User: How does this 72-residue minibinder sit on its target, a Wzt C-terminal domain-containing protein from a Gammaproteobacteria bacterium?

Target: MGRGSYRPTDETISTNFEATLVIQEDDQGVLIDTSIAVQSGPQLEWGIWIVPDEYGTYSITARGTALNASGIGKMESVPHVGMLWTEGGEAYITFAIFALRDSHGVRGFVREQASTLTWELALHPQQEVVTGGNVVSIGPRRR

Starting design: MSEEYLDYLYEVLGEPLKGYTEEDLEEMKRESIRQFRALFGDRDEELLERIIELLEELFEPPFAVVRRREAQ

Computed backbone of the complex, before any changes:
């Protein structure tokens, strides 16, 4: 379970959201089912696939209801850093995941042309990590 | 960034990178560093430095994670 907010850089007021991540690991990589509930707004979902590659980086594939993106990350140990490019080449997303005292923080942004939306997320473990070869694909997402 | 690594990225990522040049990717890297300096500010300079190092490494073909002891 996580709580976050996002803010276009030209605005002063942030919009809150809640995020739920269900993380599965297997011998091929990591699958993250993400559900985001925007305050007074839509419910968003993404499936995120993270697979190690031969260059010491991780391939990241995110498929969401209205947004698909692919990218790379340096995610061997915290802090994790990555960049994703949306299909259609209209925007890119850069993120960092870092350790907090007993949780993790995420900060990043989405940039399209000269427009930037920054976002942040605090994740608290709920001990609901699903391990196994079964993939539950309901709604892919990243953010 | 080497041409071999750029070719690899185009092969793996495909359509999302189609049309971007090495200069475009370099600019995205620089903008990301600028944004992270603003997002983290001066509150944790050590964390910020590590994040910037990892961003730099994203586009350099390293064997750093697996082969640091072997390569150099």
């Amino acid at each position: 379970m996580g709580r976050g907010s996002y803010r276009p850089t030209d605005e002063t007021i942030s919009t809150n959201f809640e995020a739920t991540l269900v993380i599965q690991e297997d011998d091929q990589g990591v699958l993250i089912d993400t559900s985001i509930a925007v305050q007074s707004g839509p419910q968003l979902e993404w499936g995120i696939w993270i697979v190690p590659d031969e260059y010491g980086t991780y391939s990241i594939t995110a498929r969401g209801t209205a947004l698909n993106a692919s990218g790379i990350g340096k995610m061997e140990s915290v802090p994790h850093v990555g960049m994703l490019w949306t299909e259609g080449g209209e925007a890119y997303i850069t993120f960092a995941i870092f350790a907090l005292r007993d949780s993790h923080g995420v900060r990043g942004f989405v940039r399209e042309q000269a427009s930037t939306l920054t976002w942040e997320l605090a994740l608290h473990p709920q001990q609901e990590v699903v391990t196994g070869g079964n993939v539950v694909s309901i709604g892919p997402r990243r953010r | 960034m080497s041409e071999e690594y750029l070719d690899y990225l185009y092969e793996v990522l495909g359509e999302p990178l189609k049309g971007y040049t090495e200069e475009d990717l370099e600019e995205m890297k620089r903008e990301s560093i600028r944004q992270f300096r603003a997002l983290f500010g001066d509150r944790d300079e050590e964390l910020l430095e590590r994040i910037i190092e990892l961003l730099e490494e994203l586009f350099e073909p390293p064997f750093a994670v697996v082969r640091r002891r072997e390569a150099q």

Model: Three helices lie against the target's strands. The first reaches target Y55 and I72, the second crosses target T94 and F109, and the third covers target P79 and V81. Several nonpolar binder side chains surround target W85. All structures and binding effects here are computed, and confirming them would take experiments.

User: In the first round, is M28S with E57Q better, worse or the same for binding?

Model: Far worse, by prediction. Binder M28 nestles against target M83, W85 and Y92, while binder E57 forms a salt bridge with target K74. The mutations remove nonpolar bulk and a charge, but the variant cannot be placed reliably, so the cause is uncertain. The starting design remains the current lead.

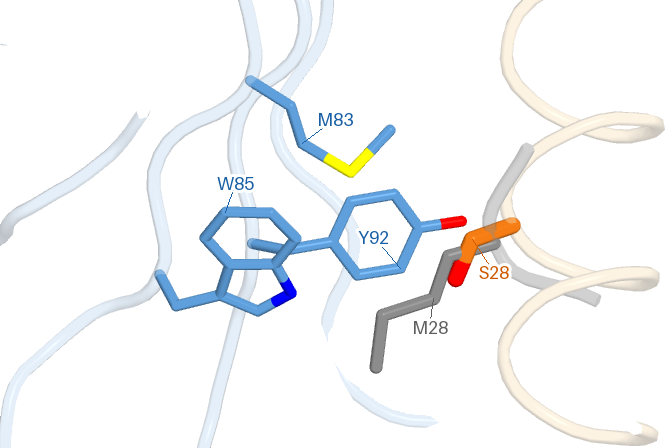
M28S is overlaid on the earlier pose, with the old side chain gray, the new one orange, and target M83, W85 and Y92 blue. Each close-up shows one of several predicted models, with close polar atoms joined by dashes; the discussion ignores those that don't recur across predictions.

User: What are L47V and I51L likely to do to binding?

Model: Likely next to nothing, and neither is kept. Binder L51 meets target P79, V81 and A96 just as isoleucine does. The shorter V47 loses target P79 and only grazes F98, perhaps offset by new contacts from binder F36 and F40.

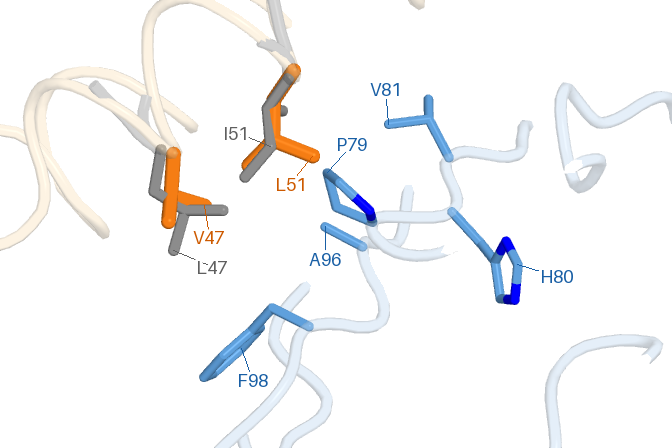
L47V and I51L appear with target P79, V81, A96 and F98.

User: Do S32A and R50Q leave affinity intact?

Model: No, predicted affinity drops, so the current lead stays. Alanine lacks the hydroxyl with which binder S32 hydrogen-bonds to target T94, and glutamine shortens the side chain lying against target P79. Either could matter, but there is no dependable pose to check.

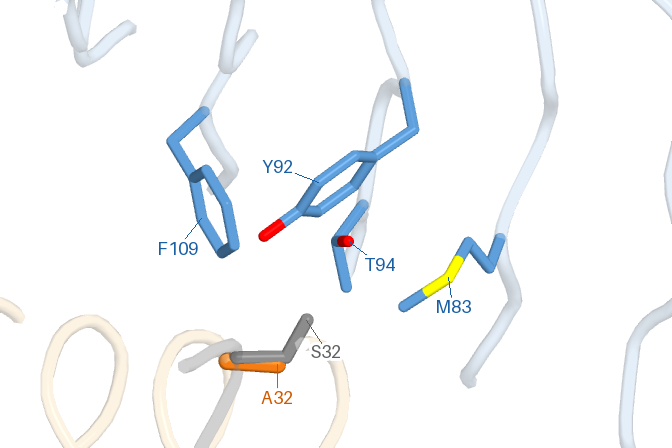
S32A is shown among target M83, Y92, T94 and F109.

User: Does binding survive F40M with R50F?

Model: It is predicted to suffer badly, and both are discarded. Binder F40 rests against target F98 and R107, and binder R50 against target P79. Losing the ring at 40 may be costly, though the variant's placement is too uncertain to tell.

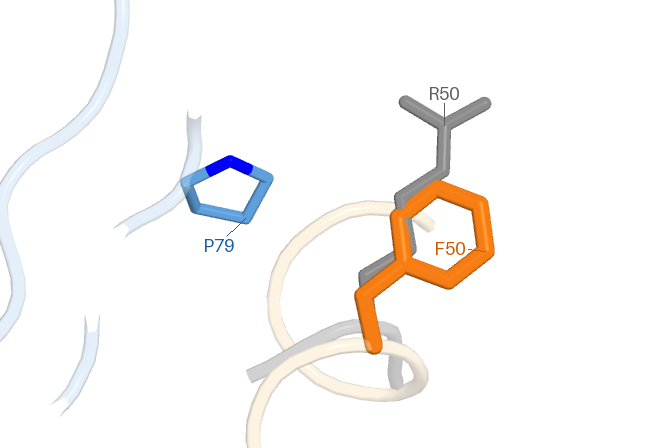
R50F is laid onto the earlier pose beside target P79.

User: Briefly: S32L plus L58F, and binding?

Model: Impaired in the prediction, so neither carries forward. Binder L32 still touches target F109 but gives up the hydrogen bond to T94. Binder F58 keeps leucine's contacts and adds target V81 and M83, so touching more residues does not guarantee a better design.

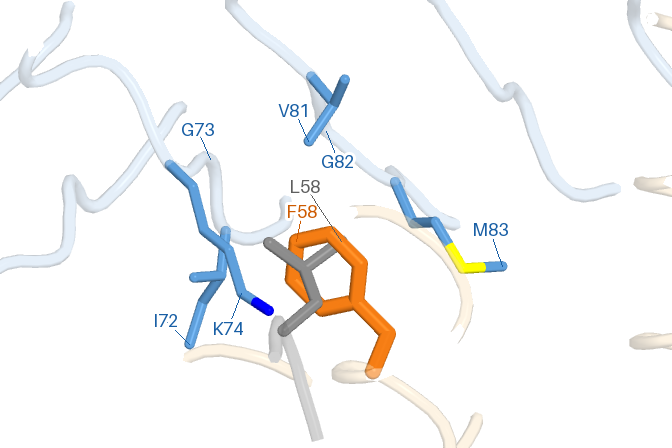
L58F appears with target I72, K74, V81 and M83.

User: Does the R43E, P61K variant outperform the current lead?

Model: Yes, it is predicted to bind better and becomes the current lead. Binder P61 only brushes target Y55, whereas K61, in the third helix, lies against target I72. Binder L13, L58 and P62 also gain contacts, suggesting that replacing the rigid proline lets the region settle. Loop position 43 has no steady target partner before or after, and neither mutation can be credited alone.

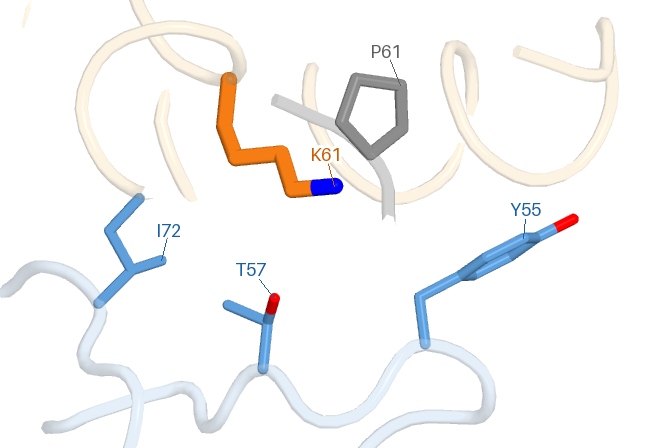
P61K is shown near target Y55, T57 and I72, with the old binder laid onto the new pose.

User: Is F36Y with L58Y better, worse or the same?

Model: Worse, as modelled, and the pair is dropped. Binder Y36 adds hydrogen bonds to target T94 and the backbone of F95 and A96, but binder S32 loses its own bond to T94, possibly through competition. Binder Y58 picks up target M83 while losing K74, V81 and G82.

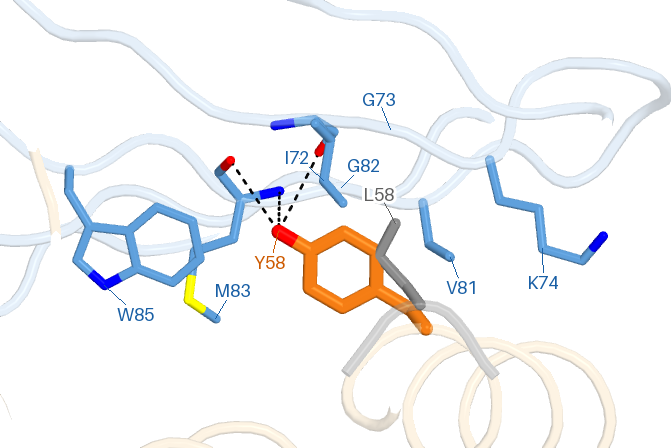
L58Y is drawn with target I72, K74, V81 and M83.

User: What are G41A and L58S likely to do to binding?

Model: Likely enhance it, and both join the current lead. Binder S58 merely skims target I72, K74 and V81, where leucine makes full contact, and A41 has no steady partner, like the glycine it replaces. Their own contacts therefore don't explain the gain. Nearby, however, binder D42 gains a salt bridge to target R107, which binder E43 now touches too. Alanine, being less flexible than glycine, may steady this acidic loop.

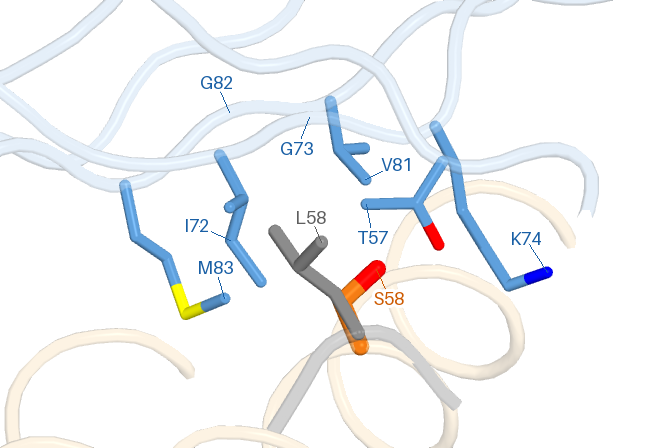
L58S appears beside target I72, K74, V81 and M83.

User: Do E31K and D42M leave affinity intact?

Model: No, computed affinity falls sharply, so the current lead stands. Binder E31 forms a salt bridge with target R111, and binder D42 with target R107 and R143. No trustworthy pose emerges, but reversing one charge and erasing the other plausibly suits these arginines poorly.

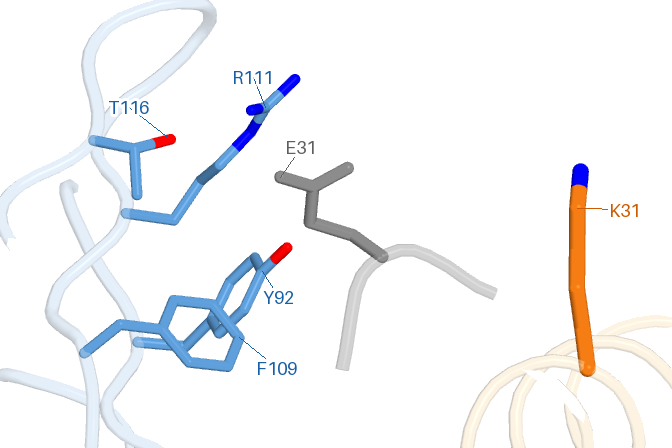
E31K is overlaid on the earlier pose near target F109 and R111.

User: Do Y8M and L55R preserve binding?

Model: No, they are expected to impair it severely and are not kept. Binder Y8 contacts target D53, while binder L55 lightly touches target V81, M83 and T94. Arginine may put a charge in a largely nonpolar space, although the variant's position is unresolved.

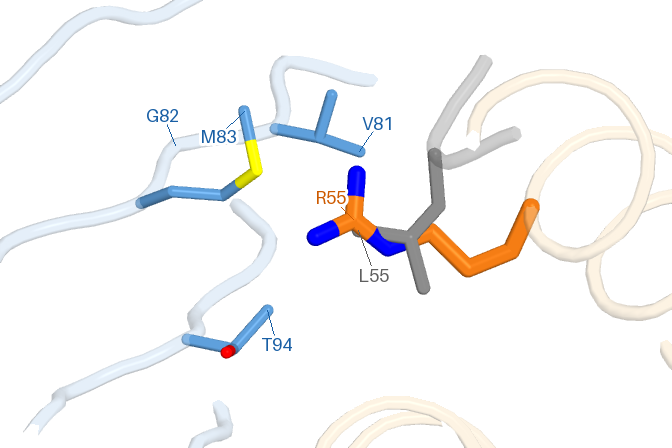
L55R is laid onto the earlier pose by target V81, M83 and T94.

User: Briefly: S32M plus F36E, and binding?

Model: Greatly impaired, by prediction, leaving the current lead unchanged. Binder M32 reaches target M83 and Y92 but loses the hydrogen bond to T94. Binder E36 bonds to that threonine instead, yet loses the ring's packing across target T94, F95 and A96. Burying a carboxylate there is probably expensive.

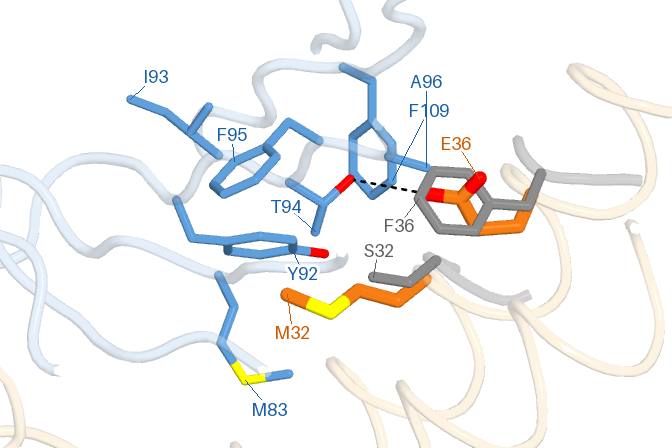
S32M and F36E appear with target M83, Y92, T94, F95 and A96.

User: Does the Y5W, R34N variant outperform the current lead?

Model: No, it is predicted to underperform and is set aside. Binder W5 retains target Y55 but lacks tyrosine's hydrogen bond to T57, and binder E43 loses a salt bridge to target R141. R34N removes a positive charge near target R111, but any relief seems insufficient.

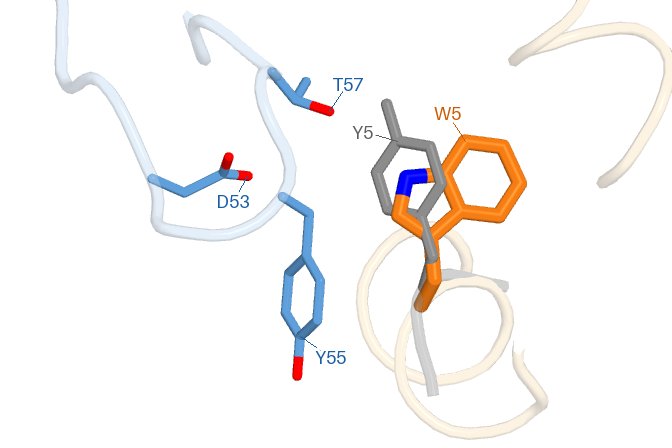
Y5W is shown with target D53, Y55 and T57.

User: Is M28Q with D42E better, worse or the same?

Model: Far worse in the prediction, so neither stays. Binder Q28 hydrogen-bonds to target W85 but loses M83. Binder E42 keeps aspartate's charge without its salt bridges to target R107 and R143, suggesting that length matters too. The whole binder shifts, which makes the two effects harder to separate.

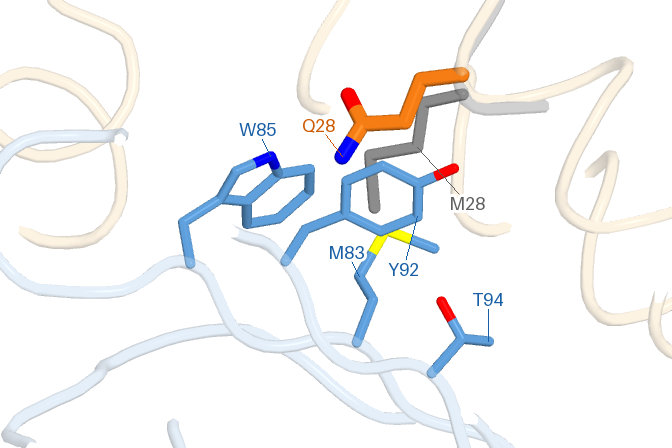
M28Q appears among target M83, W85 and Y92.

User: What are Y5E and L13K likely to do to binding?

Model: Likely diminish it greatly, so the current lead holds. Binder L13 tucks against target G71, I72 and W85, whereas K13 finds no steady partner. The pose moves, and binder E5 trades target Y55 and T57 for W49. Charges seem ill suited to this face of the first helix.

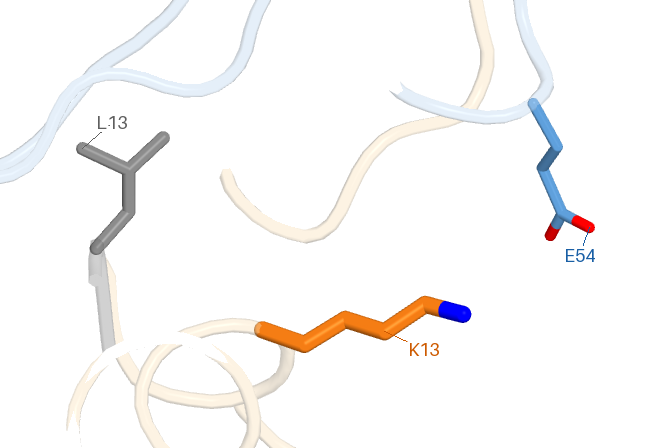
L13K is shown with target E54, with the old binder laid onto the new pose.

User: Do L17I and L39I leave affinity intact?

Model: No, modelled affinity drops steeply, and both are rejected. Unlike leucine, binder I17 only grazes target W85, and binder P16 and M28 lose that ring too. Binder I39 keeps its backbone hydrogen bond to target R107 and adds contacts. Branching closer to the backbone at 17 may disrupt the cluster around the tryptophan.

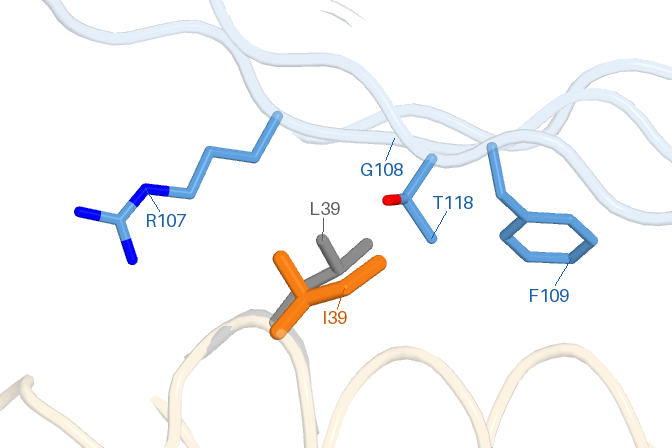
L39I is drawn beside target R107, G108, F109 and T118.

User: Do Y5V and S32Y preserve binding?

Model: No, they are predicted to weaken it greatly, and neither is adopted. Binder V5 still meets target Y55 and binder Y32 still meets target F109, but the hydrogen bonds to target T57 and T94 disappear. Tyrosine's hydroxyl probably sits too far out to replace serine's.

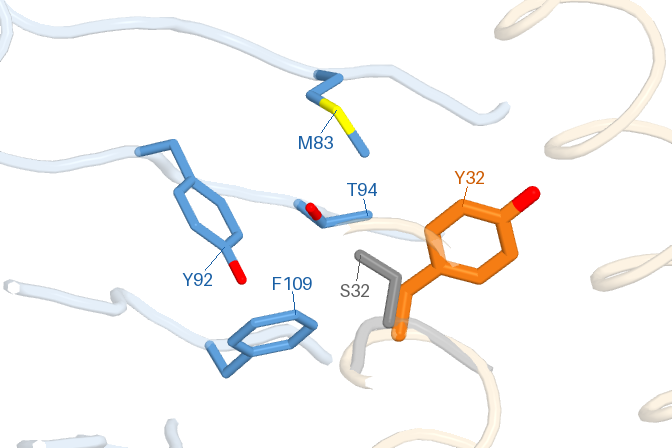
S32Y appears with target M83, Y92, T94 and F109.

User: Which design comes out best overall?

Model: The one carrying G41A, R43E, L58S and P61K. It is predicted to bind far better than the start, with a confidently modelled interface.

Final design: MSEEYLDYLYEVLGEPLKGYTEEDLEEMKRESIRQFRALFADEDEELLERIIELLEESFEKPFAVVRRREAQ

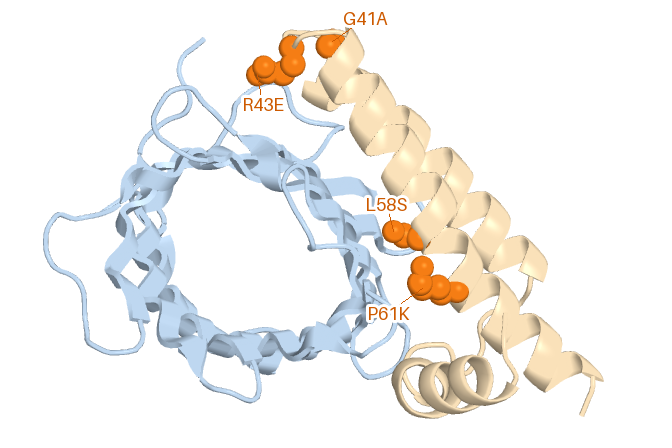
The final complex shows the target in pale blue and the binder in pale orange, with side chains that differ from the start as orange spheres.

User: What does this target want from a binder?

Model: The predictions favor nonpolar packing around target W85 from binder L13, P16, L17, Y20 and M28, plus phenylalanines at binder 36 and 40 over target A96 and F98. They also favor well-placed hydroxyls, with binder Y5 bonding to target T57 and the small binder S32 to target T94. Acidic side chains at binder 31, 42 and 43 complement target R111, R107, R141 and R143.

Alanine at binder 41, serine at 58 and lysine at 61 belong to the favored combination, though mutations come in pairs, so individual preferences are inferences. The predictions argue against aromatic bulk at binder 58, replacing S32, and putting charges at nonpolar positions 13, 36 and 55. Even conservative swaps deserve caution around target W85 and in the binder's acidic loop.